# Side-chain substitutions in a minibinder against a Complex 1 LYR protein

The site on this target, a Complex 1 LYR domain-containing protein from Stramenopiles, posed a problem of mixed chemistry. Its helices and loops placed tyrosines and aliphatic groups beside arginines and other polar side chains, so a partner had to cover oily surface without leaving buried polar groups unsatisfied. All structures and outcomes described here were computed predictions, and no binding was measured.

Target sequence: MMSSARSLYRQMLSEAKRIKHYNVREYALRRVKIGFEENRGLTGSEASAAYEEGVAQLGVLRRQAAIYNMYPTEASVMEHDRTAIPHN

Starting binder sequence: MIVTKEKFYKIMKKAYLYASEKYGKTYKNAEDFINSMTEMTFKGKEELEVSLEDLAFNVLLYMLFLFGAELIDPEELKEEIKEIIKEVLSQ

Modelled complex:
Amino acid sequence: MMSSARSLYRQMLSEAKRIKHYNVREYALRRVKIGFEENRGLTGSEASAAYEEGVAQLGVLRRQAAIYNMYPTEASVMEHDRTAIPHN
Amino acid sequence: MIVTKEKFYKIMKKAYLYASEKYGKTYKNAEDFINSMTEMTFKGKEELEVSLEDLAFNVLLYMLFLFGAELIDPEELKEEIKEIIKEVLSQ
């Protein structure tokens, strides 16, 4: 049965996917997936504590993504450079 | 300018330490983030060719992810990052 933990995971993935900067977005996505895997299988009070920490982390992720995305990114340097960082 | 992966890492670390001291804040995952951004930026290459301005801006963007809510004056931080870059690359 899917529970609140899987819903939290999906919300965190959704917030991470909104980050416009490729390298930072991929990092955030990886951290979300690792956090879910590290907490898989927890039960009882450990699961409850992990869930509460995840809710706090979701809030932080939302705030940092919103602030970060307010600043213009250099798409020609970062988003076009999946193979190299261009000069300029 | 030509920047090695090692020197880029050092620039990121110094920028983090400066901002951390300035804002009185540390982040548990900062070292992991710095390592990850260094590897992703270089993508297996040993060196990148980049202007001072572009390098400083990219390092600033990485610091914005960590310190966004604390960052009072991003232009001031960018200017310090430029000084850090000059210091590191002079070695």
């Amino acid at each position: 049965m899917m529970s609140s933990a899987r819903s939290l995971y999906r919300q965190m993935l959704s917030e991470a996917k909104r980050i416009k900067h490729y390298n930072v977005r991929e990092y955030a996505l990886r951290r979300v997936k690792i956090g879910f895997e590290e907490n898989r299988g927890l039960t009882g009070s450990e699961a409850s504590a992990a869930y509460e920490e995840g809710v706090a982390q979701l809030g932080v992720l939302r705030r940092q993504a919103a602030i970060y995305n307010m600043y213009p990114t250099e798409a020609s340097v970062m988003e076009h450079d999946r193979t190299a960082i261009p000069h300029n | 300018m030509i920047v090695t992966k090692e020197k880029f890492y050092k620039i990121m670390k110094k920028a983090y330490l400066y901002a951390s001291e300035k804002y009185g804040k540390t982040y548990k995952n900062a070292e992991d983030f710095i390592n990850s951004m260094t590897e992703m930026t270089f993508k297996g290459k040993e060196e990148l060719e980049v202007s001072l301005e572009d390098l400083a801006f990219n390092v600033l963007l990485y610091m914005l992810f960590l310190f966004g809510a604390e960052l009072i004056d991003p232009e001031e931080l960018k200017e310090e990052i430029k000084e850090i870059i000059k210091e590191v690359l002079s070695q």

In the starting 91-residue minibinder, helix 2 lay along the target's Asn23, Val24, Glu26 and Tyr27, while helix 3 reached its His21, Val24, Tyr68 and Tyr71. Each candidate was made from the incumbent, the best design so far, and compared with it. Substitutions were carried forward only when a candidate became the incumbent.

## 1. Position 68

The first candidate had proline in place of Gly68, a binder loop residue that only grazed the target's Gln64 and Ile67. It ranked higher and became the incumbent. Pro68 made no lasting contact itself, but the binder's Phe57 now met target Tyr71, and its Leu64 met target Ile67. Proline restricts the backbone and may have steadied the loop after helix 3.

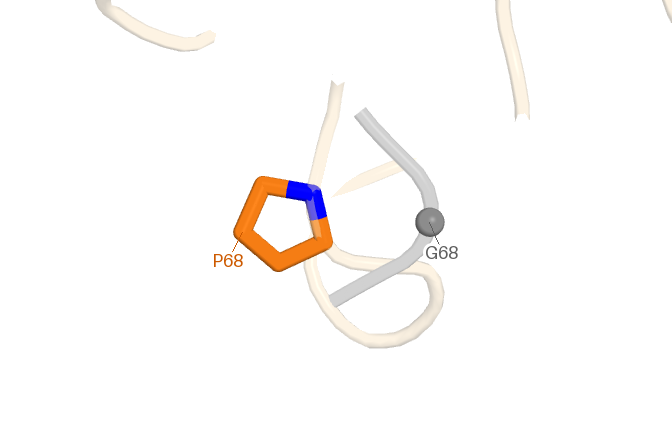
Proline (orange) in place of Gly68 (gray), with the old binder laid onto the new pose and no target residue (blue in later close-ups) near enough to draw. Only one of the repeated predictions is pictured each time, with dashes for its possible hydrogen bonds; a bond that most other predictions lack is treated as absent in the text.

## 2. Position 65

Isoleucine was put in place of Phe65, which lay against the target's Val24, Tyr27 and Gln64 and made backbone hydrogen bonds to its Gln64 and Tyr68. The candidate ranked far lower, and no reliable complex was predicted. A shorter, β-branched side chain probably could not fill the space occupied by the flat ring.

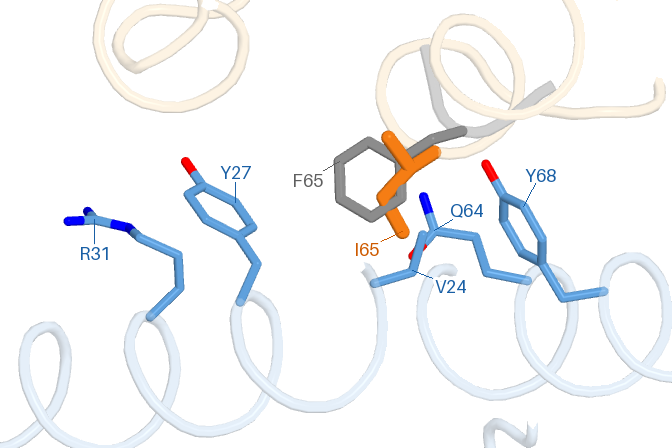
Isoleucine in place of Phe65, with target Val24, Tyr27, Arg31, Gln64 and Tyr68.

## 3. Positions 29 and 77

This candidate combined aspartate in place of Asn29, a loop residue that brushed target Tyr27 and Arg31, with phenylalanine in place of Leu77, a helix 4 residue without persistent target contact. The pair ranked lower. Asp29 formed a salt bridge with target Arg31 and Phe77 stayed off the interface, while binder Leu61 lost target His21. Neither substitution could be blamed individually.

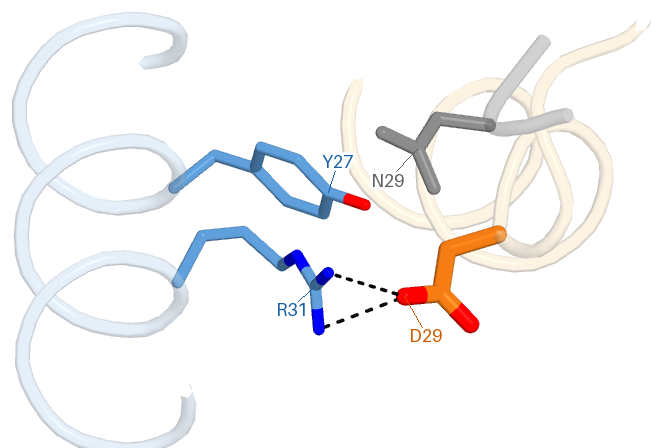
Aspartate in place of Asn29, with target Tyr27 and Arg31.

## 4. Position 58

In helix 3, Asn58 hydrogen-bonded to target Ser76 and rested against target Met78. With arginine in its place, the design ranked lower. Arg58 only skimmed Met78, which also lost the binder's Thr41 and Leu55. The long, charged side chain may have displaced this stretch of the target.

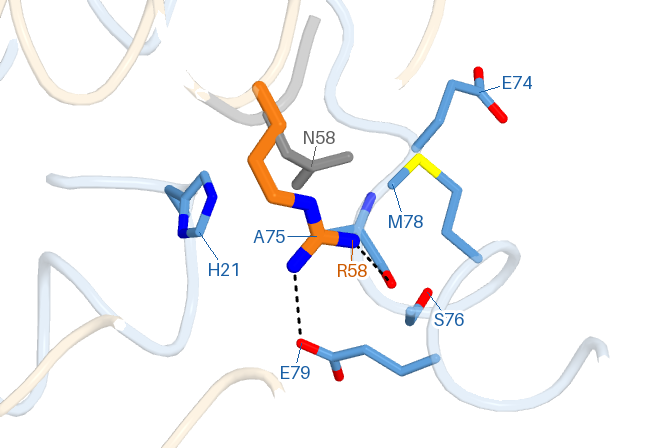
Arginine in place of Asn58, with target residues including His21, Ser76 and Met78.

## 5. Position 69

Asparagine was introduced in place of Ala69, a loop residue touching target Ile67. The result ranked higher and took over as incumbent. Asn69 lay against target Arg63 and hydrogen-bonded to it, and binder Pro68 settled onto target Gln64. An amide can accept a hydrogen bond from arginine, which plausibly outweighed a few contacts lost elsewhere.

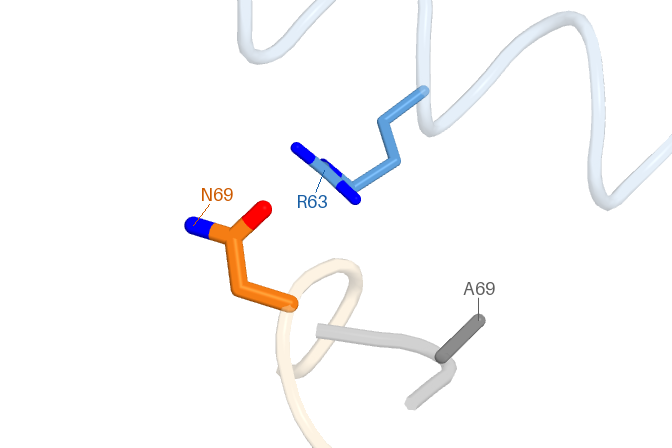
Asparagine in place of Ala69, with target Arg63 and the old binder laid onto the new pose.

## 6. Position 28

Glutamine in place of Lys28, a loop residue with no regular target partner, left the ranking about level. Gln28 found no partner either, and a salt bridge from binder Asp32 to target Arg30 appeared without evident benefit.

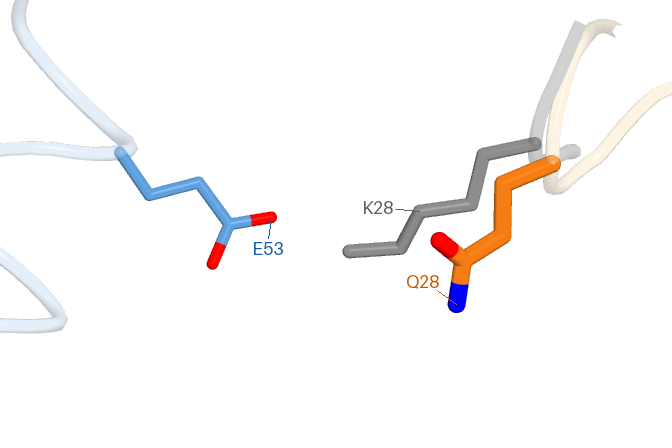
Glutamine in place of Lys28, with target Glu53.

## 7. Positions 65 and 68

Leucine in place of Phe65 was paired with serine in place of Pro68. The phenylalanine had contacted target Val24, Tyr27, Gln64 and Tyr68, and the proline target Arg63 and Gln64. This candidate ranked far lower and yielded no dependable pose. The loss of the ring echoed candidate 2, although a more flexible loop could also have contributed.

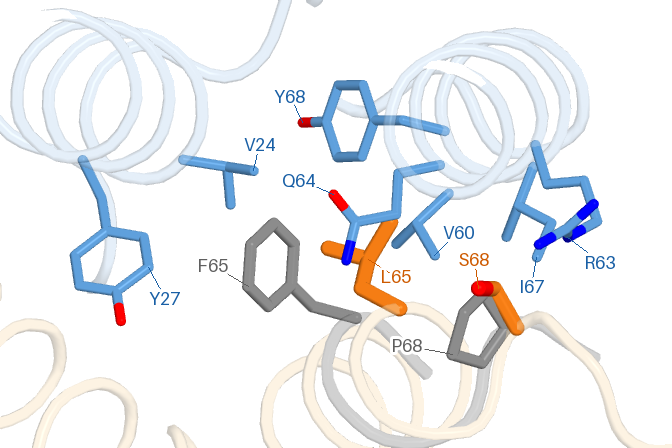
Leucine in place of Phe65 and serine in place of Pro68, with target residues including Val24, Tyr27, Arg63, Gln64 and Tyr68.

## 8. Positions 37 and 69

Here phenylalanine stood in place of Met37, which touched target Asn23, Val24 and Tyr27 from helix 2, and leucine in place of Asn69, the partner of target Arg63. The design ranked far lower. Phe37 kept the same neighbors, while Leu69 gave up the hydrogen bond and turned to target Ile67 and Met70. Binder Met40 also lost target Glu26. Crowding by the rigid ring, the missing polar bond, or both could have been responsible.

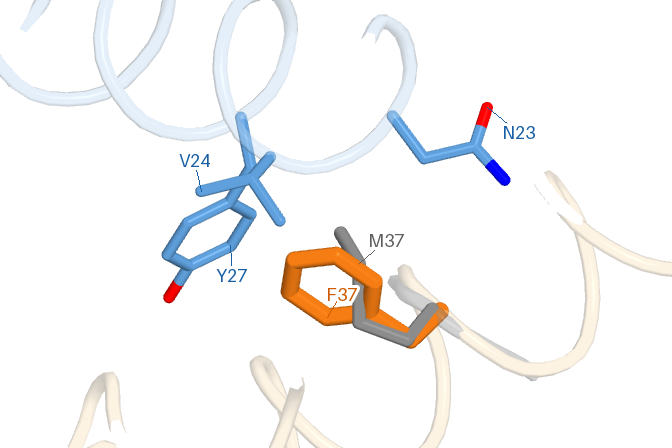
Phenylalanine in place of Met37, with target Asn23, Val24 and Tyr27.

## 9. Position 43

The loop residue Lys43 had no sustained target contact in the incumbent. A candidate with isoleucine in its place ranked much the same. Ile43 likewise stayed free of the target, so its hydrophobic surface apparently had nothing to cover.

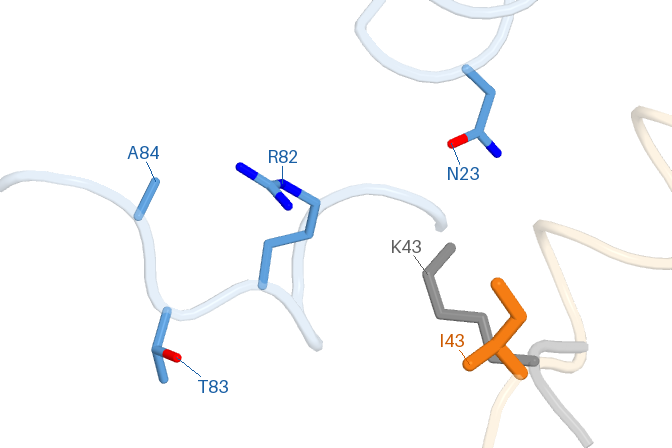
Isoleucine in place of Lys43, with target Asn23, Arg82, Thr83 and Ala84.

## 10. Position 45

Tyrosine was tried in place of Lys45, another loop residue without a stable partner. The ranking hardly moved. Tyr45 reached target Pro86, but this contact near the chain's end may have been too peripheral to matter.

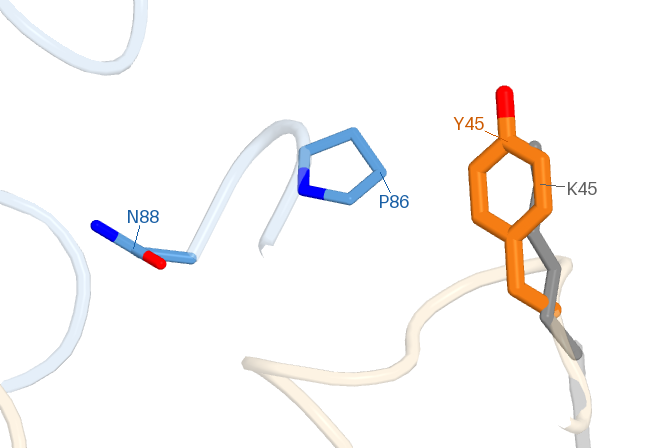
Tyrosine in place of Lys45, with target Pro86 and Asn88.

## 11. Position 57

This candidate carried tyrosine in place of Phe57, a helix 3 residue resting on target Tyr71. It ranked higher, replacing the incumbent. Tyr57 lay against target Pro72 and hydrogen-bonded to its backbone, while binder Pro74 picked up target Tyr71. The added hydroxyl probably helped by satisfying a backbone carbonyl in the target's loop.

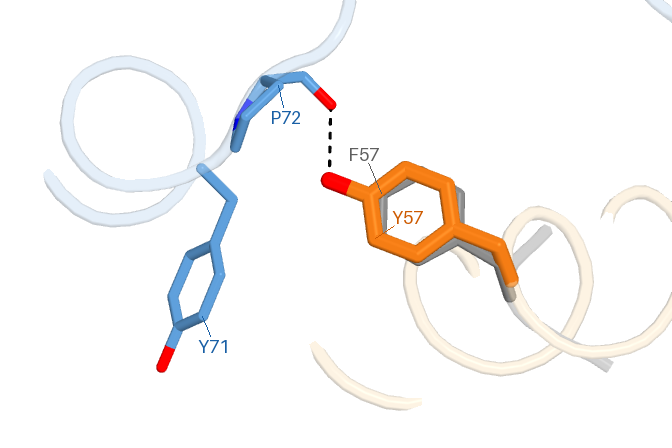
Tyrosine in place of Phe57, with target Tyr71 and Pro72.

## 12. Position 36

In helix 2, Ser36 touched target Tyr27 and hydrogen-bonded to target Arg30. Methionine in its place ranked about equal to the incumbent. Met36 spread across the target's Glu26, Tyr27 and Arg30, and binder Met40 gained target Tyr22. The broader packing may simply have offset the lost hydrogen bond.

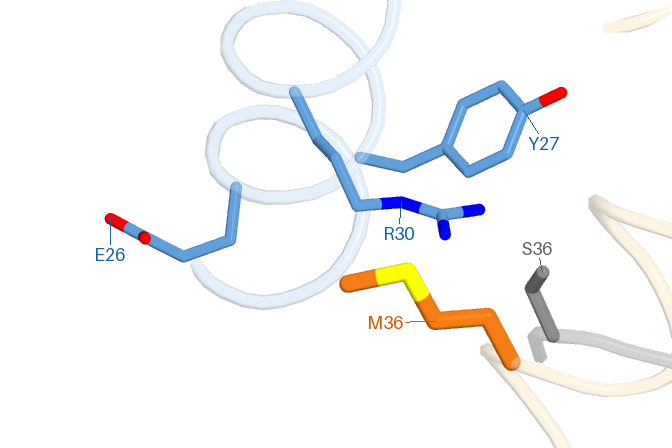
Methionine in place of Ser36, with target Glu26, Tyr27 and Arg30.

## 13. Position 33

Serine was placed in the stead of Phe33, whose ring lay on target Val24 and Tyr27. The candidate ranked far lower, with no credible binding mode predicted. A small polar side chain presumably left this hydrophobic patch uncovered and may also have loosened the binder's own packing.

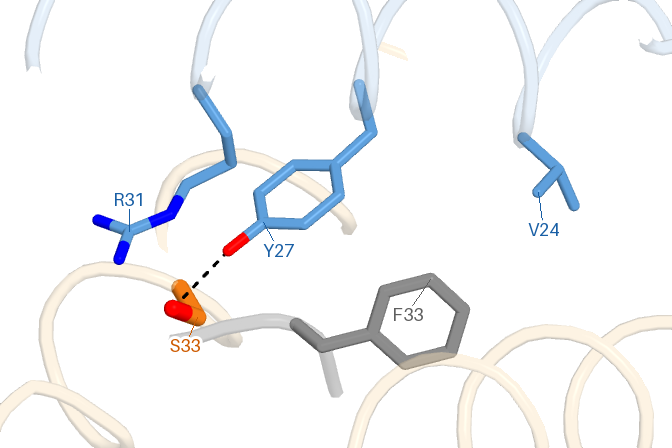
Serine in place of Phe33, with target Val24, Tyr27 and Arg31.

## 14. Position 54

Alanine in place of Asp54, a helix 3 residue lacking any consistent target contact, ranked on a par with the incumbent. Ala54 made none either, although the pose shifted: binder Asn58 hydrogen-bonded to target His21, and binder Thr41 left target Met78. Such gains and losses seemingly balanced.

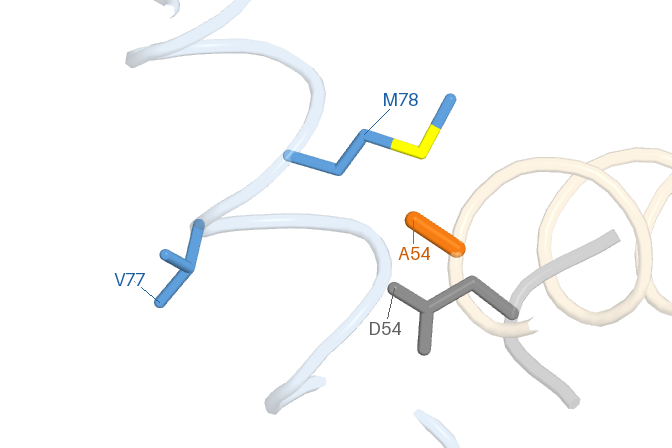
Alanine in place of Asp54, with target Val77 and Met78.

## 15. Position 61

Leu61 in helix 3 contacted target His21, Tyr68 and Thr73 and made a backbone hydrogen bond to Tyr68. With threonine in its place, the ranking was essentially unchanged. Thr61 retained only the backbone bond, suggesting that leucine's packing was dispensable.

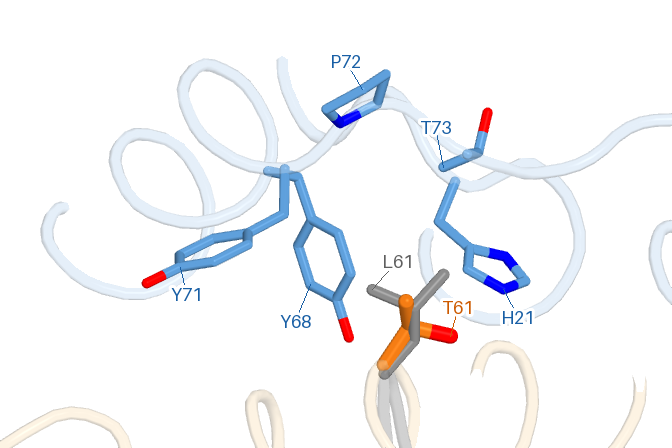
Threonine in place of Leu61, with target His21, Tyr68, Tyr71, Pro72 and Thr73.

## 16. Position 32

Asparagine was tested in place of Asp32, a helix 2 residue that touched and hydrogen-bonded to target Tyr27 and formed a salt bridge with target Arg30. The candidate ranked neither higher nor lower. Asn32 kept the Tyr27 interactions without the salt bridge, which therefore seemed to contribute little.

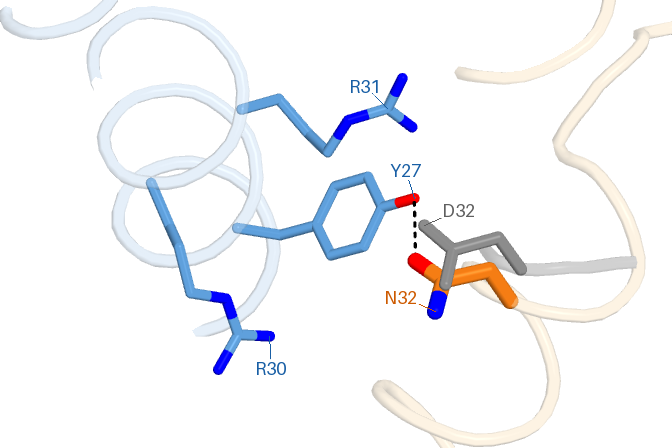
Asparagine in place of Asp32, with target Tyr27, Arg30 and Arg31.

## 17. Positions 36 and 77

Methionine in place of Ser36, the neighbor of target Tyr27 and Arg30, was combined with phenylalanine in place of Leu77, which lay off the interface. Together they ranked higher, and both passed into the new incumbent. Met36 covered target Glu26 and Tyr27, binder Met40 reached target Tyr22, and binder Phe65 regained its backbone bond to target Tyr68. Since Met36 alone had been neutral, Phe77 or the combination appeared responsible. Phe77 had no lasting target contact, so any effect was presumably indirect.

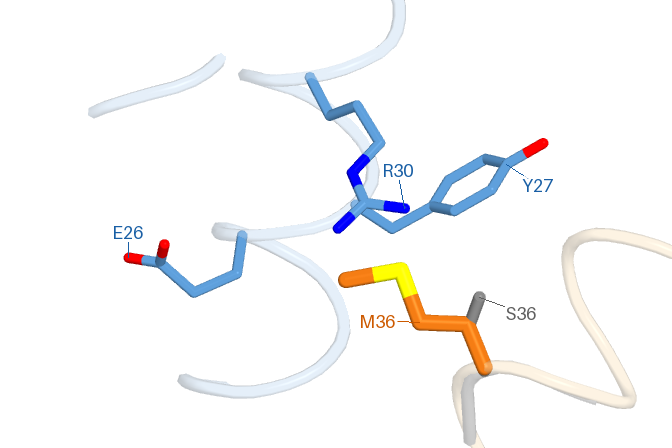
Methionine in place of Ser36, with target Glu26, Tyr27 and Arg30 and the old binder laid onto the new pose.

## 18. Position 61

Tyrosine was put in place of Leu61, which now touched target His21, Tyr68 and Tyr71 and retained its backbone bond to Tyr68. This design ranked far lower. Tyr61 kept all of these interactions, reached target Thr73 and hydrogen-bonded to the backbone of target Tyr71, so the contacts did not explain the fall. Given that threonine had been tolerated, the ring may have been too bulky.

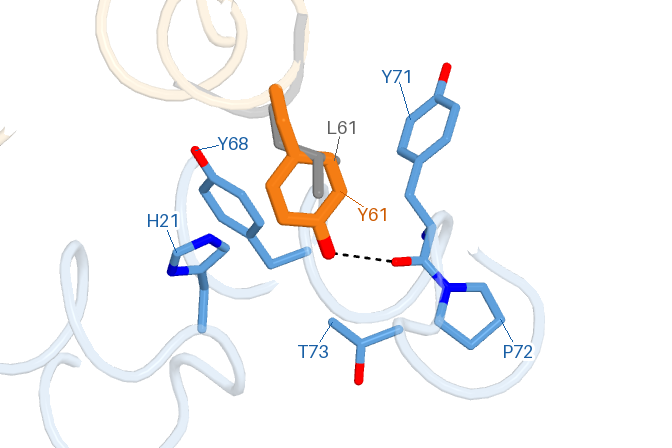
Tyrosine in place of Leu61, with target His21, Tyr68, Tyr71, Pro72 and Thr73.

## 19. Position 32

Asp32 by now made only glancing contact with target Tyr27. Tyrosine in its place ranked about the same. Tyr32 lay against that ring and hydrogen-bonded to target Arg30, but binder Met37 lost its contact with target Tyr27, perhaps canceling the gain.

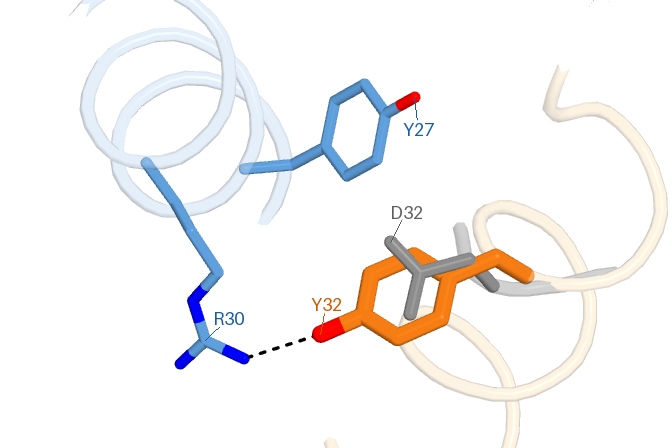
Tyrosine in place of Asp32, with target Tyr27 and Arg30.

## The final design and the target's preferences

Candidate 17 was the best overall, ranking far higher than the start with a confidently predicted interface. It carried Met36, Tyr57, Pro68, Asn69 and Phe77.

Final binder sequence: MIVTKEKFYKIMKKAYLYASEKYGKTYKNAEDFINMMTEMTFKGKEELEVSLEDLAYNVLLYMLFLFPNELIDPEEFKEEIKEIIKEVLSQ

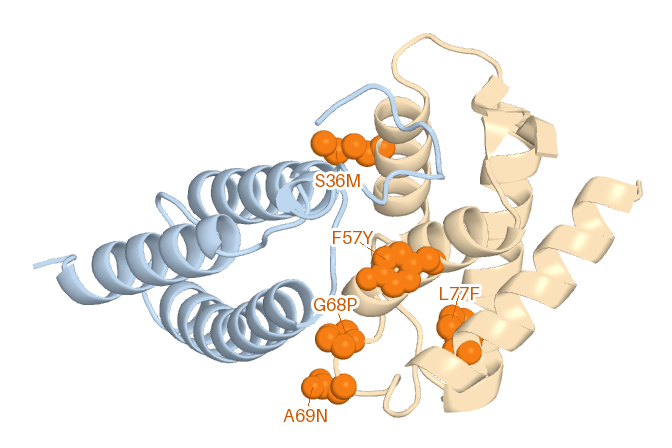
The final complex, with the target in pale blue, the binder in pale orange and side chains that differ from the start as orange spheres.

The predictions favored a hydrophobic center, with binder Phe33 and Phe65 against the target surface formed by Val24, Tyr27 and Tyr68. Binder Met36, Met37, Met40 and Tyr62 covered the adjoining stretch from target His21 to Tyr27. Around this center, they favored tyrosine at binder position 57 to bond with the backbone of target Pro72, proline at 68 to stiffen the loop, and asparagine at 69 to meet target Arg63. Phenylalanine at 77 was favored in company with Met36.

The predictions argued against giving up the rings at binder positions 33 and 65, and against tyrosine at 61, arginine at 58, or Phe37 together with Leu69. The substitutions tried at 28, 32, 43, 45 and 54 made little difference, and salt bridges to the target's Arg30 or Arg31 offered no clear predicted advantage.